The target is bacterial integration host factor subunit beta.

Target sequence: MIKSELVQRIAEHNPHLYQRDVENIVNAILEEIVSALARGDRVELRGFGAFSVKHRPARAGRNPRTGEHVPVEQKSVPFFKTGKEMRERLNRDGLDGATPPSPPAA

Starting minibinder sequence: PSIEYLLERIDNGMSPLIVLRDLVANGGYLGEFIIKQLNKYEESDDPEDREKAKKILSILKEIHELLGEMQEVIAEELEERENQ

Modelled complex:
């Protein structure tokens, strides 16, 4: 998902907010997280979880469309790890079908 | 901002996006406070407090979904910075 699609989706779910305000808030959140991760810091949301970075070593990969072998450079992959209390809360109150699966970051 | 203020804003249509902005800006201490207050409301015998807990939990679920969707955008922006 690209940023413009993210902003549009959020604006649709928040019709009481102007789209410019949604964009400004999204940009502020992203800037805070991205700049911290680029410095090598973690972003901790105590009680909720944390954003951190994994470094994947350079390796041979595959084009998912064609199956062709392509080189894959070392990448910094961000991931959000949900905190224990937050995960227990979401599961305990019967939100299993509504809890979004985190994309695999492996 | 206190949890009571957050709840009043929820009744007036406060956005989960605004709560997420505040969570990120406060370095995570707000999140720990929200979870602690949520526990207090859920333990209450007052049905009004239990209803507040349900509303807070719905917002936290929406925030969790937002964080998952933002992860791909964060990855793209990090990649751009690494390629400069």
């Amino acid at each position: 998902m690209i940023k413009s699609e993210l902003v549009q989706r959020i604006a649709e779910h928040n019709p009481h907010l102007y789209q410019r305000d949604v964009e400004n808030i999204v940009n502020a959140i992203l800037e805070e997280i991205v700049s911290a991760l680029a410095r090598g810091d973690r972003v901790e949301l105590r009680g909720f979880g944390a954003f951190s970075v994994k470094h994947r070593p350079a390796r041979a990969g595959r084009n998912p469309r064609t199956g062709e072998h392509v080189p894959v450079e070392q990448k910094s992959v961000p991931f959000f790890k949900t905190g224990k209390e937050m995960r227990e809360r979401l599961n305990r109150d019967g939100l299993d079908g509504a809890t979004p699966p985190s994309p695999p970051a492996a | 901002p206190s949890i009571e203020y957050l709840l009043e804003r929820i009744d007036n249509g406060m956005s989960p996006l605004i709560v997420l902005r505040d969570l990120v800006a406060n370095g995570g201490y707000l999140g720990e406070f929200i979870i602690k207050q949520l526990n207090k409301y859920e333990e209450s015998d007052d049905p009004e407090d239990r209803e507040k807990a349900k509303k807070i939990l719905s917002i936290l679920k929406e925030i969790h979904e937002l964080l998952g969707e933002m992860q791909e955008v964060i990855a793209e922006e990090l990649e751009e910075r690494e390629n400069q």

All structures and binding effects described here are computed predictions, and nothing has been measured.

## Mutant 1: positions 29, 31 and 67

The binder takes Y to E at position 29, G to S at position 31 and L to I at position 67. Computed binding goes up relative to the starting design. In helix 3, S31 adds hydrogen bonds to the backbone of target L45 and R46, while E29 gives up most of the tyrosine's contact with R46. In helix 4, I67 trades target L45 for F48 and keeps F51 and F80. The new hydroxyl and the fit among aromatic rings are both plausible gains, but neither is tested alone. This mutant becomes the reference, the design on which further replacements are made and against which they are judged.

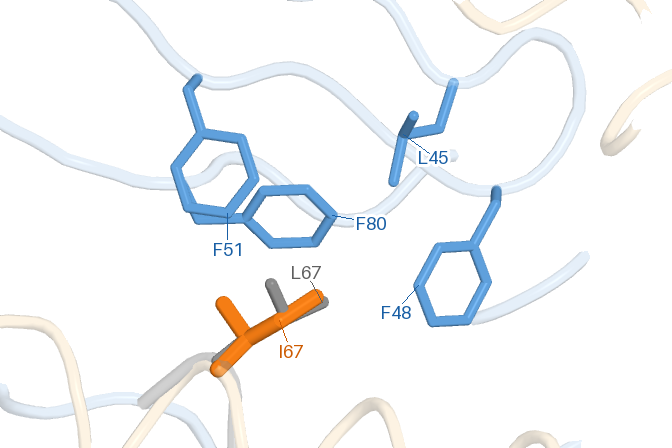
L to I at position 67, with the old side chain in gray, the new one in orange and target L45, F48, F51 and F80 in blue. Each close-up shows one of several predicted models, with close polar atoms joined by dashes; the text counts only contacts that most of the models share.

## Mutant 2: position 60

L to V at position 60 is predicted to be harmless, with no benefit either. In helix 4, the leucine rests on target F48, and the valine meets M86 and L90 as well. Binder I63 and I67 lose their hold on F48, however, so the packing seems merely redistributed. The reference keeps L60.

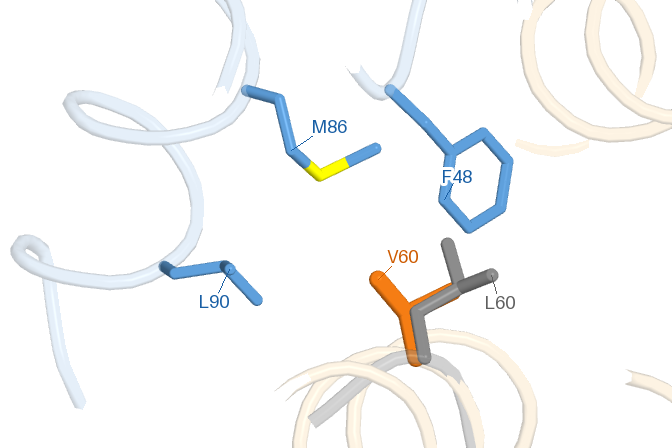
L to V at position 60, with target F48, M86 and L90.

## Mutant 3: positions 23, 61, 77 and 81

This mutant combines L to Y at position 23, K to F at position 61, E to D at position 77 and R to K at position 81. It scores far below the reference and is dropped. Y23 in helix 2 gains contact with target L45 and F48, but helix 4 loses the salt bridges from K61 to target D93, E77 to target K3 and R81 to target E31. Those losses probably contribute. D77 and K81 keep the original charges, which suggests that reach and geometry matter too.

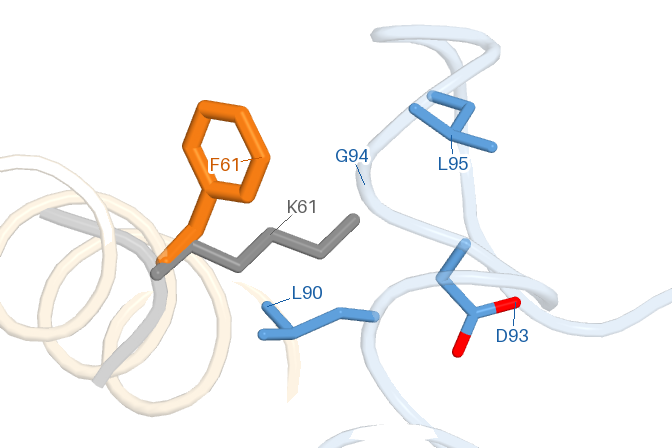
K to F at position 61, with target L90, D93, G94 and L95.

## Mutant 4: position 15

With S to G at position 15, computed binding holds steady. The serine, in a binder loop, hydrogen-bonds to target N14, whereas glycine makes no lasting contact. Neighboring binder M14 settles against target L17 and I25, which may compensate. S15 stays.

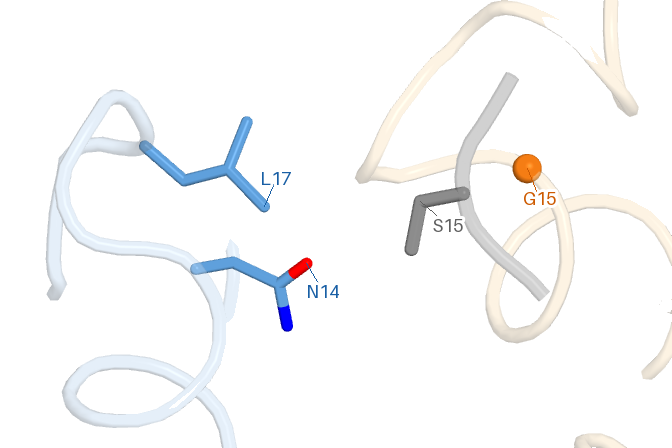
S to G at position 15, with target N14 and L17.

## Mutant 5: position 60

L to F at position 60 scores level with the reference and is not adopted. The ring keeps the contact with target F48 and adds M86, while binder K61 loses packing against target L90 and D93. Since valine, leucine and phenylalanine fare alike, this site appears to accept hydrophobic side chains of quite different sizes.

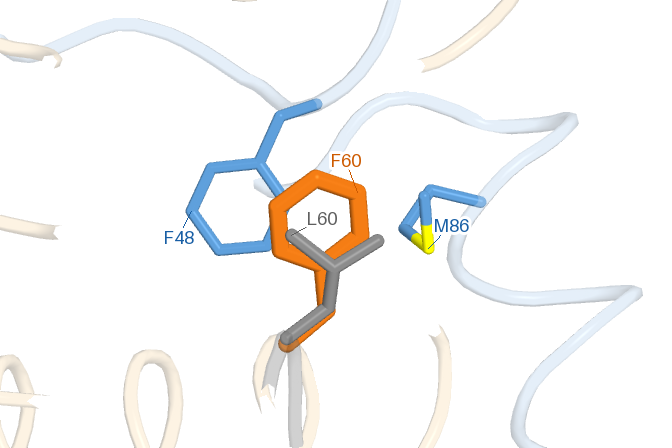
L to F at position 60, with target F48 and M86.

## Mutant 6: positions 17, 24 and 72

Together, L to G at position 17, V to H at position 24 and E to R at position 72 are predicted to destabilize the complex severely. In the reference, helix 2 sets L17 against target I10, V22, I25 and V26, and V24 against target E32 and I33. In helix 4, E72 hydrogen-bonds to the backbone of target M1. The mutant cannot be placed reliably on the target, so its contacts are unknown. Removing the leucine side chain and bringing a polar ring onto a largely hydrophobic face are plausible causes. None of the replacements is kept.

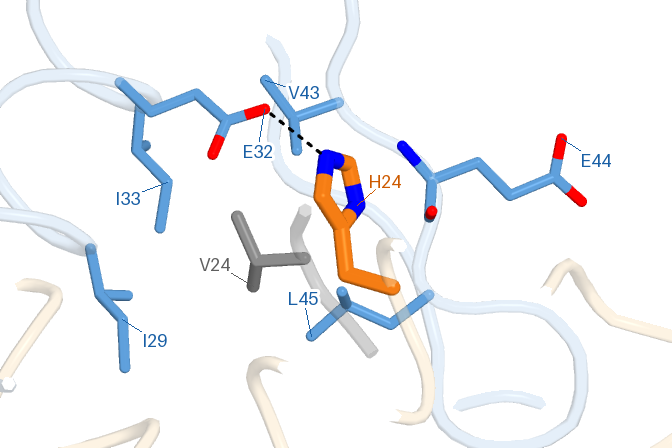
V to H at position 24, with target I29, E32, I33 and L45.

## Mutant 7: position 64

H to Q at position 64 is predicted to be neutral. In helix 4, the histidine hydrogen-bonds to target T82 and lies against T82 and L90. Glutamine loses the packing but preserves the hydrogen bond, which may be the more useful interaction here. The reference retains H64.

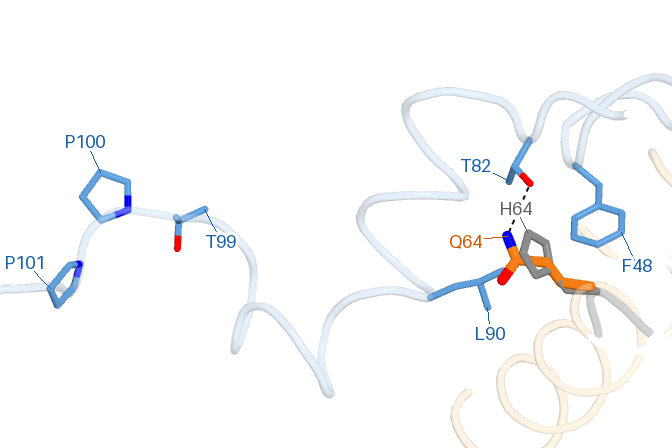
H to Q at position 64, with target F48, T82, L90 and P100.

## Mutant 8: positions 57, 71, 72 and 76

Helix 4 receives L to E at position 57, Q to V at position 71, and E to D at positions 72 and 76. The set is predicted to stabilize the complex. Where L57 simply lies against target R89 and D93, E57 forms salt bridges with R89 and R92, though it sits near the like charge of D93. V71 picks up target P103, D72 loses the hydrogen bond to target M1, and D76 has no lasting partner. Pairing an acid with the arginines is a likely source of the gain, but no mutant isolates it. The whole set enters the reference.

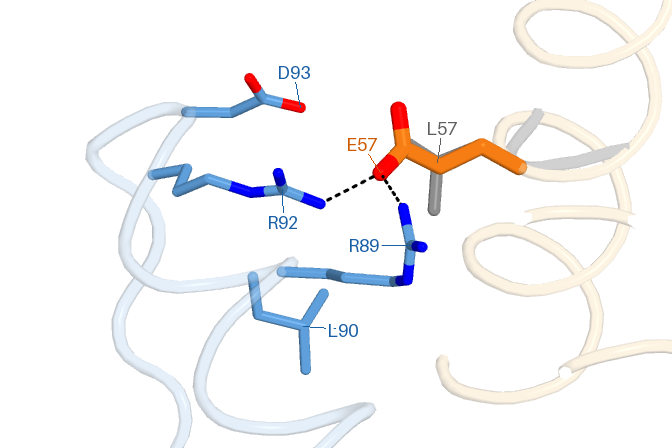
L to E at position 57, with target R89, L90, R92 and D93.

## Mutant 9: positions 17, 72, 73 and 82

The replacements are L to Q at position 17, D to E at position 72, V to I at position 73 and E to Q at position 82. Computed binding is essentially unchanged. Binder Q17 loses target V22 and V26 but still covers I10 and I25 and adds a hydrogen bond to N14. E72 regains the bond to target M1, I73 keeps the valine's partners, and Q82 loses the bond to target S76. Gains and losses may cancel, and the reference stands.

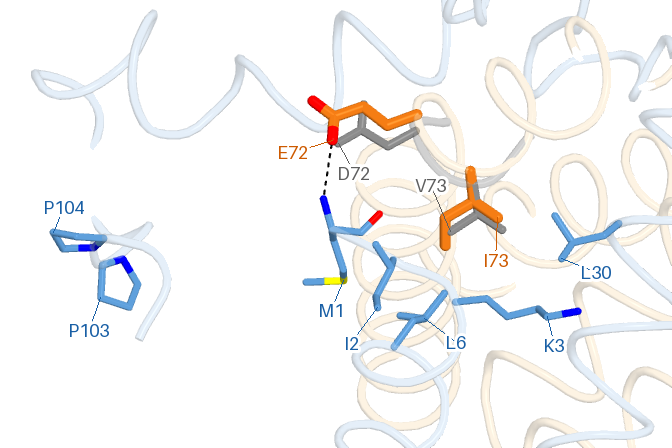
V to I at position 73 and D to E at position 72, with target M1, I2, K3, L6 and L30.

## Mutant 10: position 71

V to K at position 71 is predicted to be neither helpful nor harmful. The valine in helix 4 touches P103 in the target's tail, while lysine finds no steady partner. That contact therefore seems to contribute little. V71 remains.

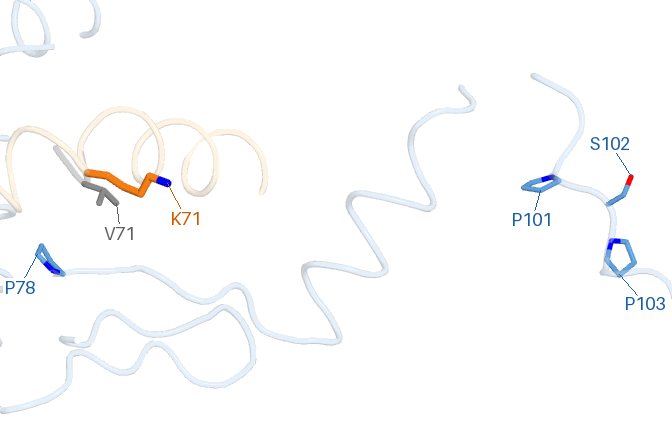
V to K at position 71, with target P78, P101, S102 and P103.

## Mutant 11: positions 67, 75, 77 and 78

This mutant carries I to M at position 67, A to E at position 75, E to R at position 77 and L to A at position 78. Computed binding goes down sharply. M67 keeps the isoleucine's aromatic partners and adds target L45, and E75 stays on target P78. Farther along helix 4, R77 loses the glutamate's salt bridge to target K3 and its contact with V34, and A78 no longer reaches target L37, A38 and P78. The charge reversal and lost hydrophobic bulk are the likeliest causes, though their shares are unknown. The mutant is discarded.

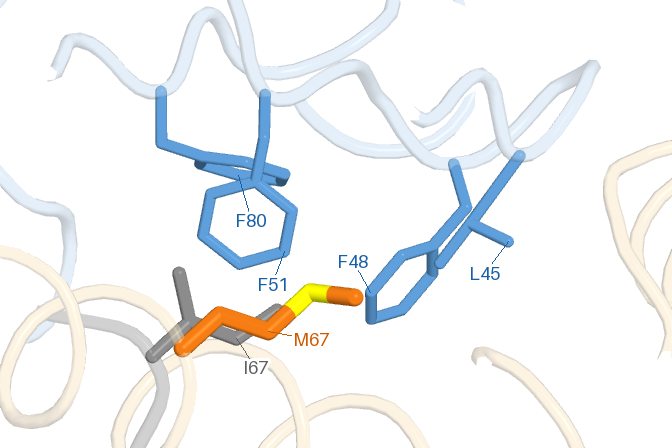
I to M at position 67, with target L45, F48, F51 and F80.

## Mutant 12: position 38

Changing L to V at position 38 is predicted to be harmless. From helix 3, either side chain leans on target R89, so the leucine's extra length appears unnecessary. With nothing gained, the reference keeps L38.

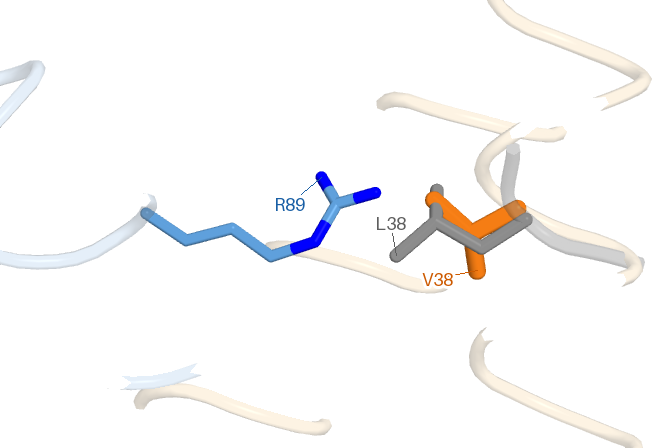
L to V at position 38, with target R89.

## Mutant 13: positions 17, 64 and 73

Combining L to A at position 17, H to N at position 64 and V to F at position 73 is predicted to be very harmful. A17 only grazes the hydrophobic patch around target I10 and I25. N64 keeps the hydrogen bond to target T82 but loses the histidine's packing. F73 adds target M1 to the valine's partners I2, K3, L6 and L30, while binder M70 loses L6, a possible sign of crowding. As in mutant 6, a very small residue at position 17 accompanies a large loss, but other replacements could be responsible in both. The reference is unchanged.

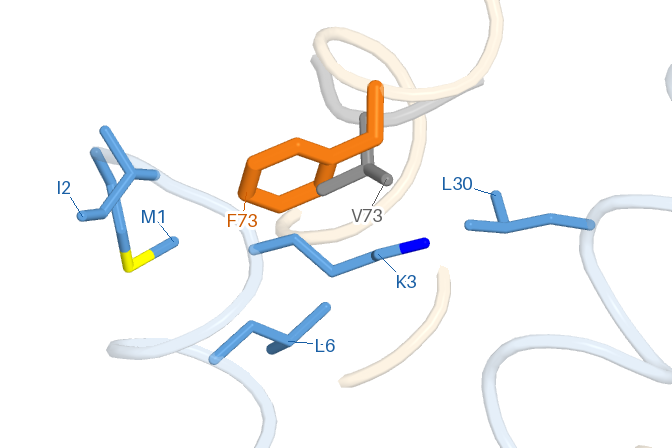
V to F at position 73, with target M1, I2, K3, L6 and L30.

## Mutant 14: position 35

I to F at position 35 leaves computed binding about where it is. In helix 3, the isoleucine contacts target G47, F48 and E85, and the ring extends to M86 as well. There seems to be room for a larger hydrophobic residue but no reward for it, and I35 stays.

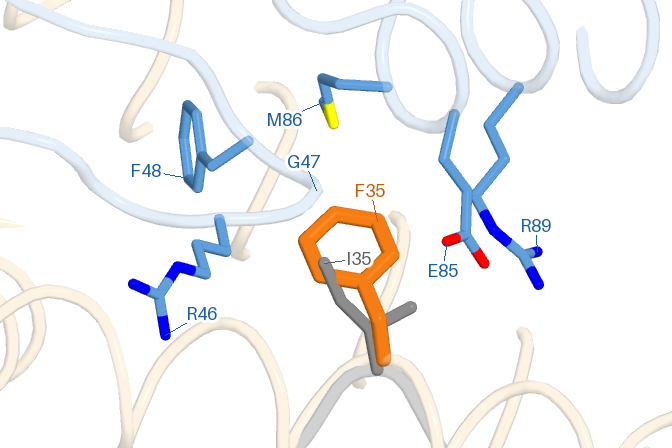
I to F at position 35, with target G47, F48, E85 and M86.

## Mutant 15: positions 28, 60, 81 and 82

With G to A at position 28, L to A at position 60, R to K at position 81 and E to S at position 82, the mutant scores below the reference and is set aside. Binder G28 makes backbone-to-backbone hydrogen bonds with target E44 and R46. Alanine merely rests against R46, perhaps because its methyl group prevents a close approach. A60 still touches target F48 and M86, but K81 loses the salt bridge to target E31 and S82 the hydrogen bond to target S76. Binder H64 also loses its bond to target T82. Any of these polar losses could contribute.

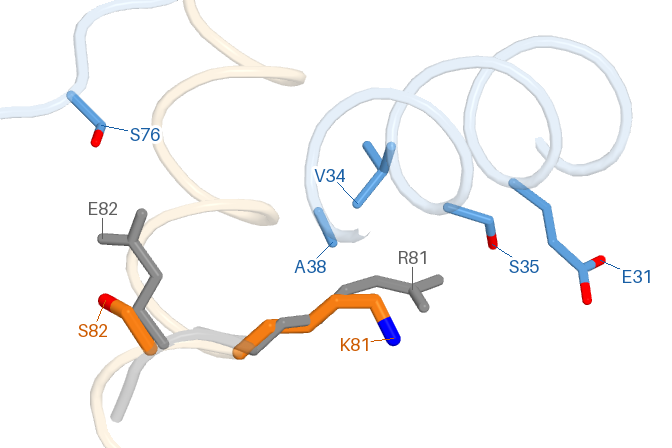
R to K at position 81 and E to S at position 82, with target E31, V34 and S76.

## Mutant 16: position 67

On its own, I to W at position 67 is predicted to destabilize the complex greatly. Tryptophan keeps target F48, F51 and F80 and adds L45 and A50, so its contacts alone do not explain the loss. The bulky, rigid indole probably overfills a pocket that accommodates isoleucine or leucine. Touching more of the target need not mean fitting it better. I67 is retained.

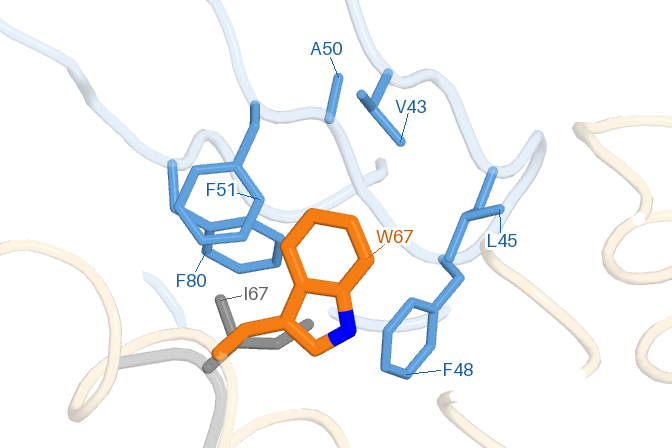
I to W at position 67, with target L45, F48, A50, F51 and F80.

## Mutant 17: positions 24, 35, 57 and 69

Here the binder takes V to L at position 24, I to R at position 35, and E to K at positions 57 and 69. Computed binding goes down. L24 keeps target I33 and trades E32 for I29 and L45, while R35 swaps packing against target G47 and F48 for a salt bridge to E85. The lysines lose the glutamates' salt bridges, to target R89 and R92 from position 57 and to target R9 from position 69. Positive charge facing these arginines is a plausible cause, though not separated from the other changes. The reference stands.

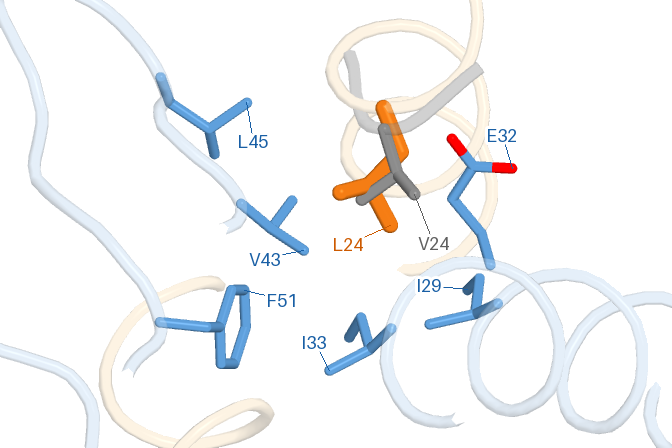
V to L at position 24, with target I29, E32, I33 and L45.

## Mutant 18: position 33

F to A at position 33 is predicted to be helpful. Neither side chain at this helix 3 position has a lasting contact with the target, so the interface offers no explanation. An effect on the binder's own fold is possible but unproven. A33 joins the reference.

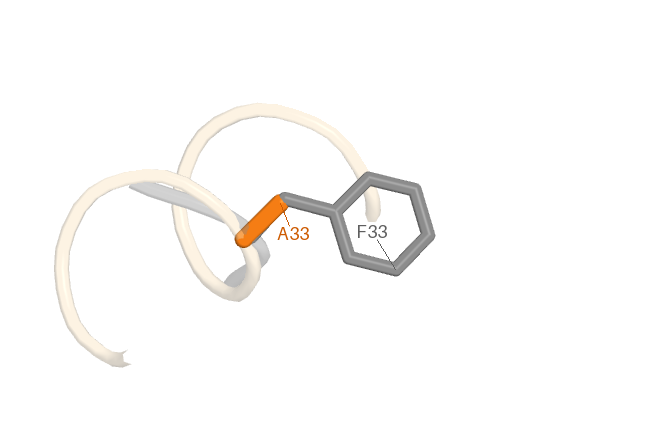
F to A at position 33, with no target residue near enough to be drawn.

## Mutant 19: position 39

N to R at position 39 scores above the reference. In helix 3, the asparagine hydrogen-bonds to target E85 and R89, whereas arginine forms a salt bridge with E85. The charge pair apparently outweighs both the lost bond to R89 and the lost contact between binder I35 and target E85. R39 is carried forward.

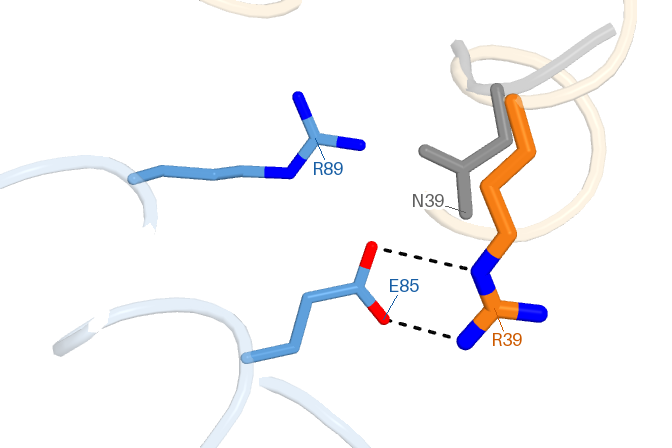
N to R at position 39, with target E85 and R89.

## The final design

Mutant 19 is the best design overall, with predicted binding far above that of the start and a confidently modelled interface. It accumulates the replacements of mutants 1, 8, 18 and 19, giving the binder E29, S31, A33, R39, E57, I67, V71, D72 and D76.

Final sequence: PSIEYLLERIDNGMSPLIVLRDLVANGGELSEAIIKQLRKYEESDDPEDREKAKKIESILKEIHELIGEMVDVIADELEERENQ

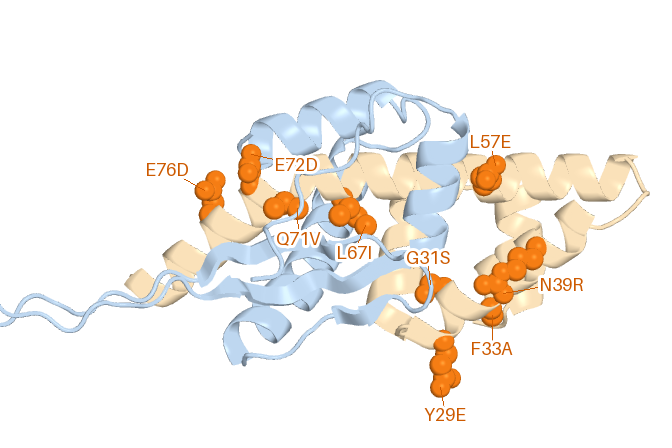
The whole final complex, with the target in pale blue, the binder in pale orange and the side chains that differ from the start as orange spheres.

## What this target wants from a binder

The predictions favor a broad hydrophobic face of medium-sized aliphatic side chains. The clearest size limit is at binder position 67, where isoleucine suits target F48, F51 and F80 and tryptophan is strongly disfavored. Along helix 4, M70 and V73 cover target L6 and L30, I74 meets target I33, V34 and F51, and L78 reaches target L37 and P78. In helix 2, L17 and V24 cover the target surface around I10, I25 and I33. Combined replacements suggest that position 17 needs some length, with glutamine tolerated, and that position 73 accepts valine or isoleucine.

Around this core, the predictions favor complementary charges with enough reach. Binder glutamates 32, 42, 57, 69 and 77 face target R46, R89, the R89 and R92 pair, R9 and K3, respectively. Binder R39, K61 and R81 face target E85, D93 and E31. Only R39 is supported by a single replacement. Binder G28 and S31 supply hydrogen bonds to the target backbone around R46, and histidine or glutamine at position 64 serves target T82. Binder positions 15, 35, 38, 60 and 71 tolerate the single replacements tried, and alanine is favored over phenylalanine at position 33 for reasons the contacts leave open.

Besides tryptophan at position 67, the predictions argue against very small residues at binder positions 17 and 78, histidine at 24, phenylalanine at 73, a side chain at 28, and charged residues shortened or reversed so that their salt bridges break. These further cautions come from mutants with several replacements, so each is less certain on its own.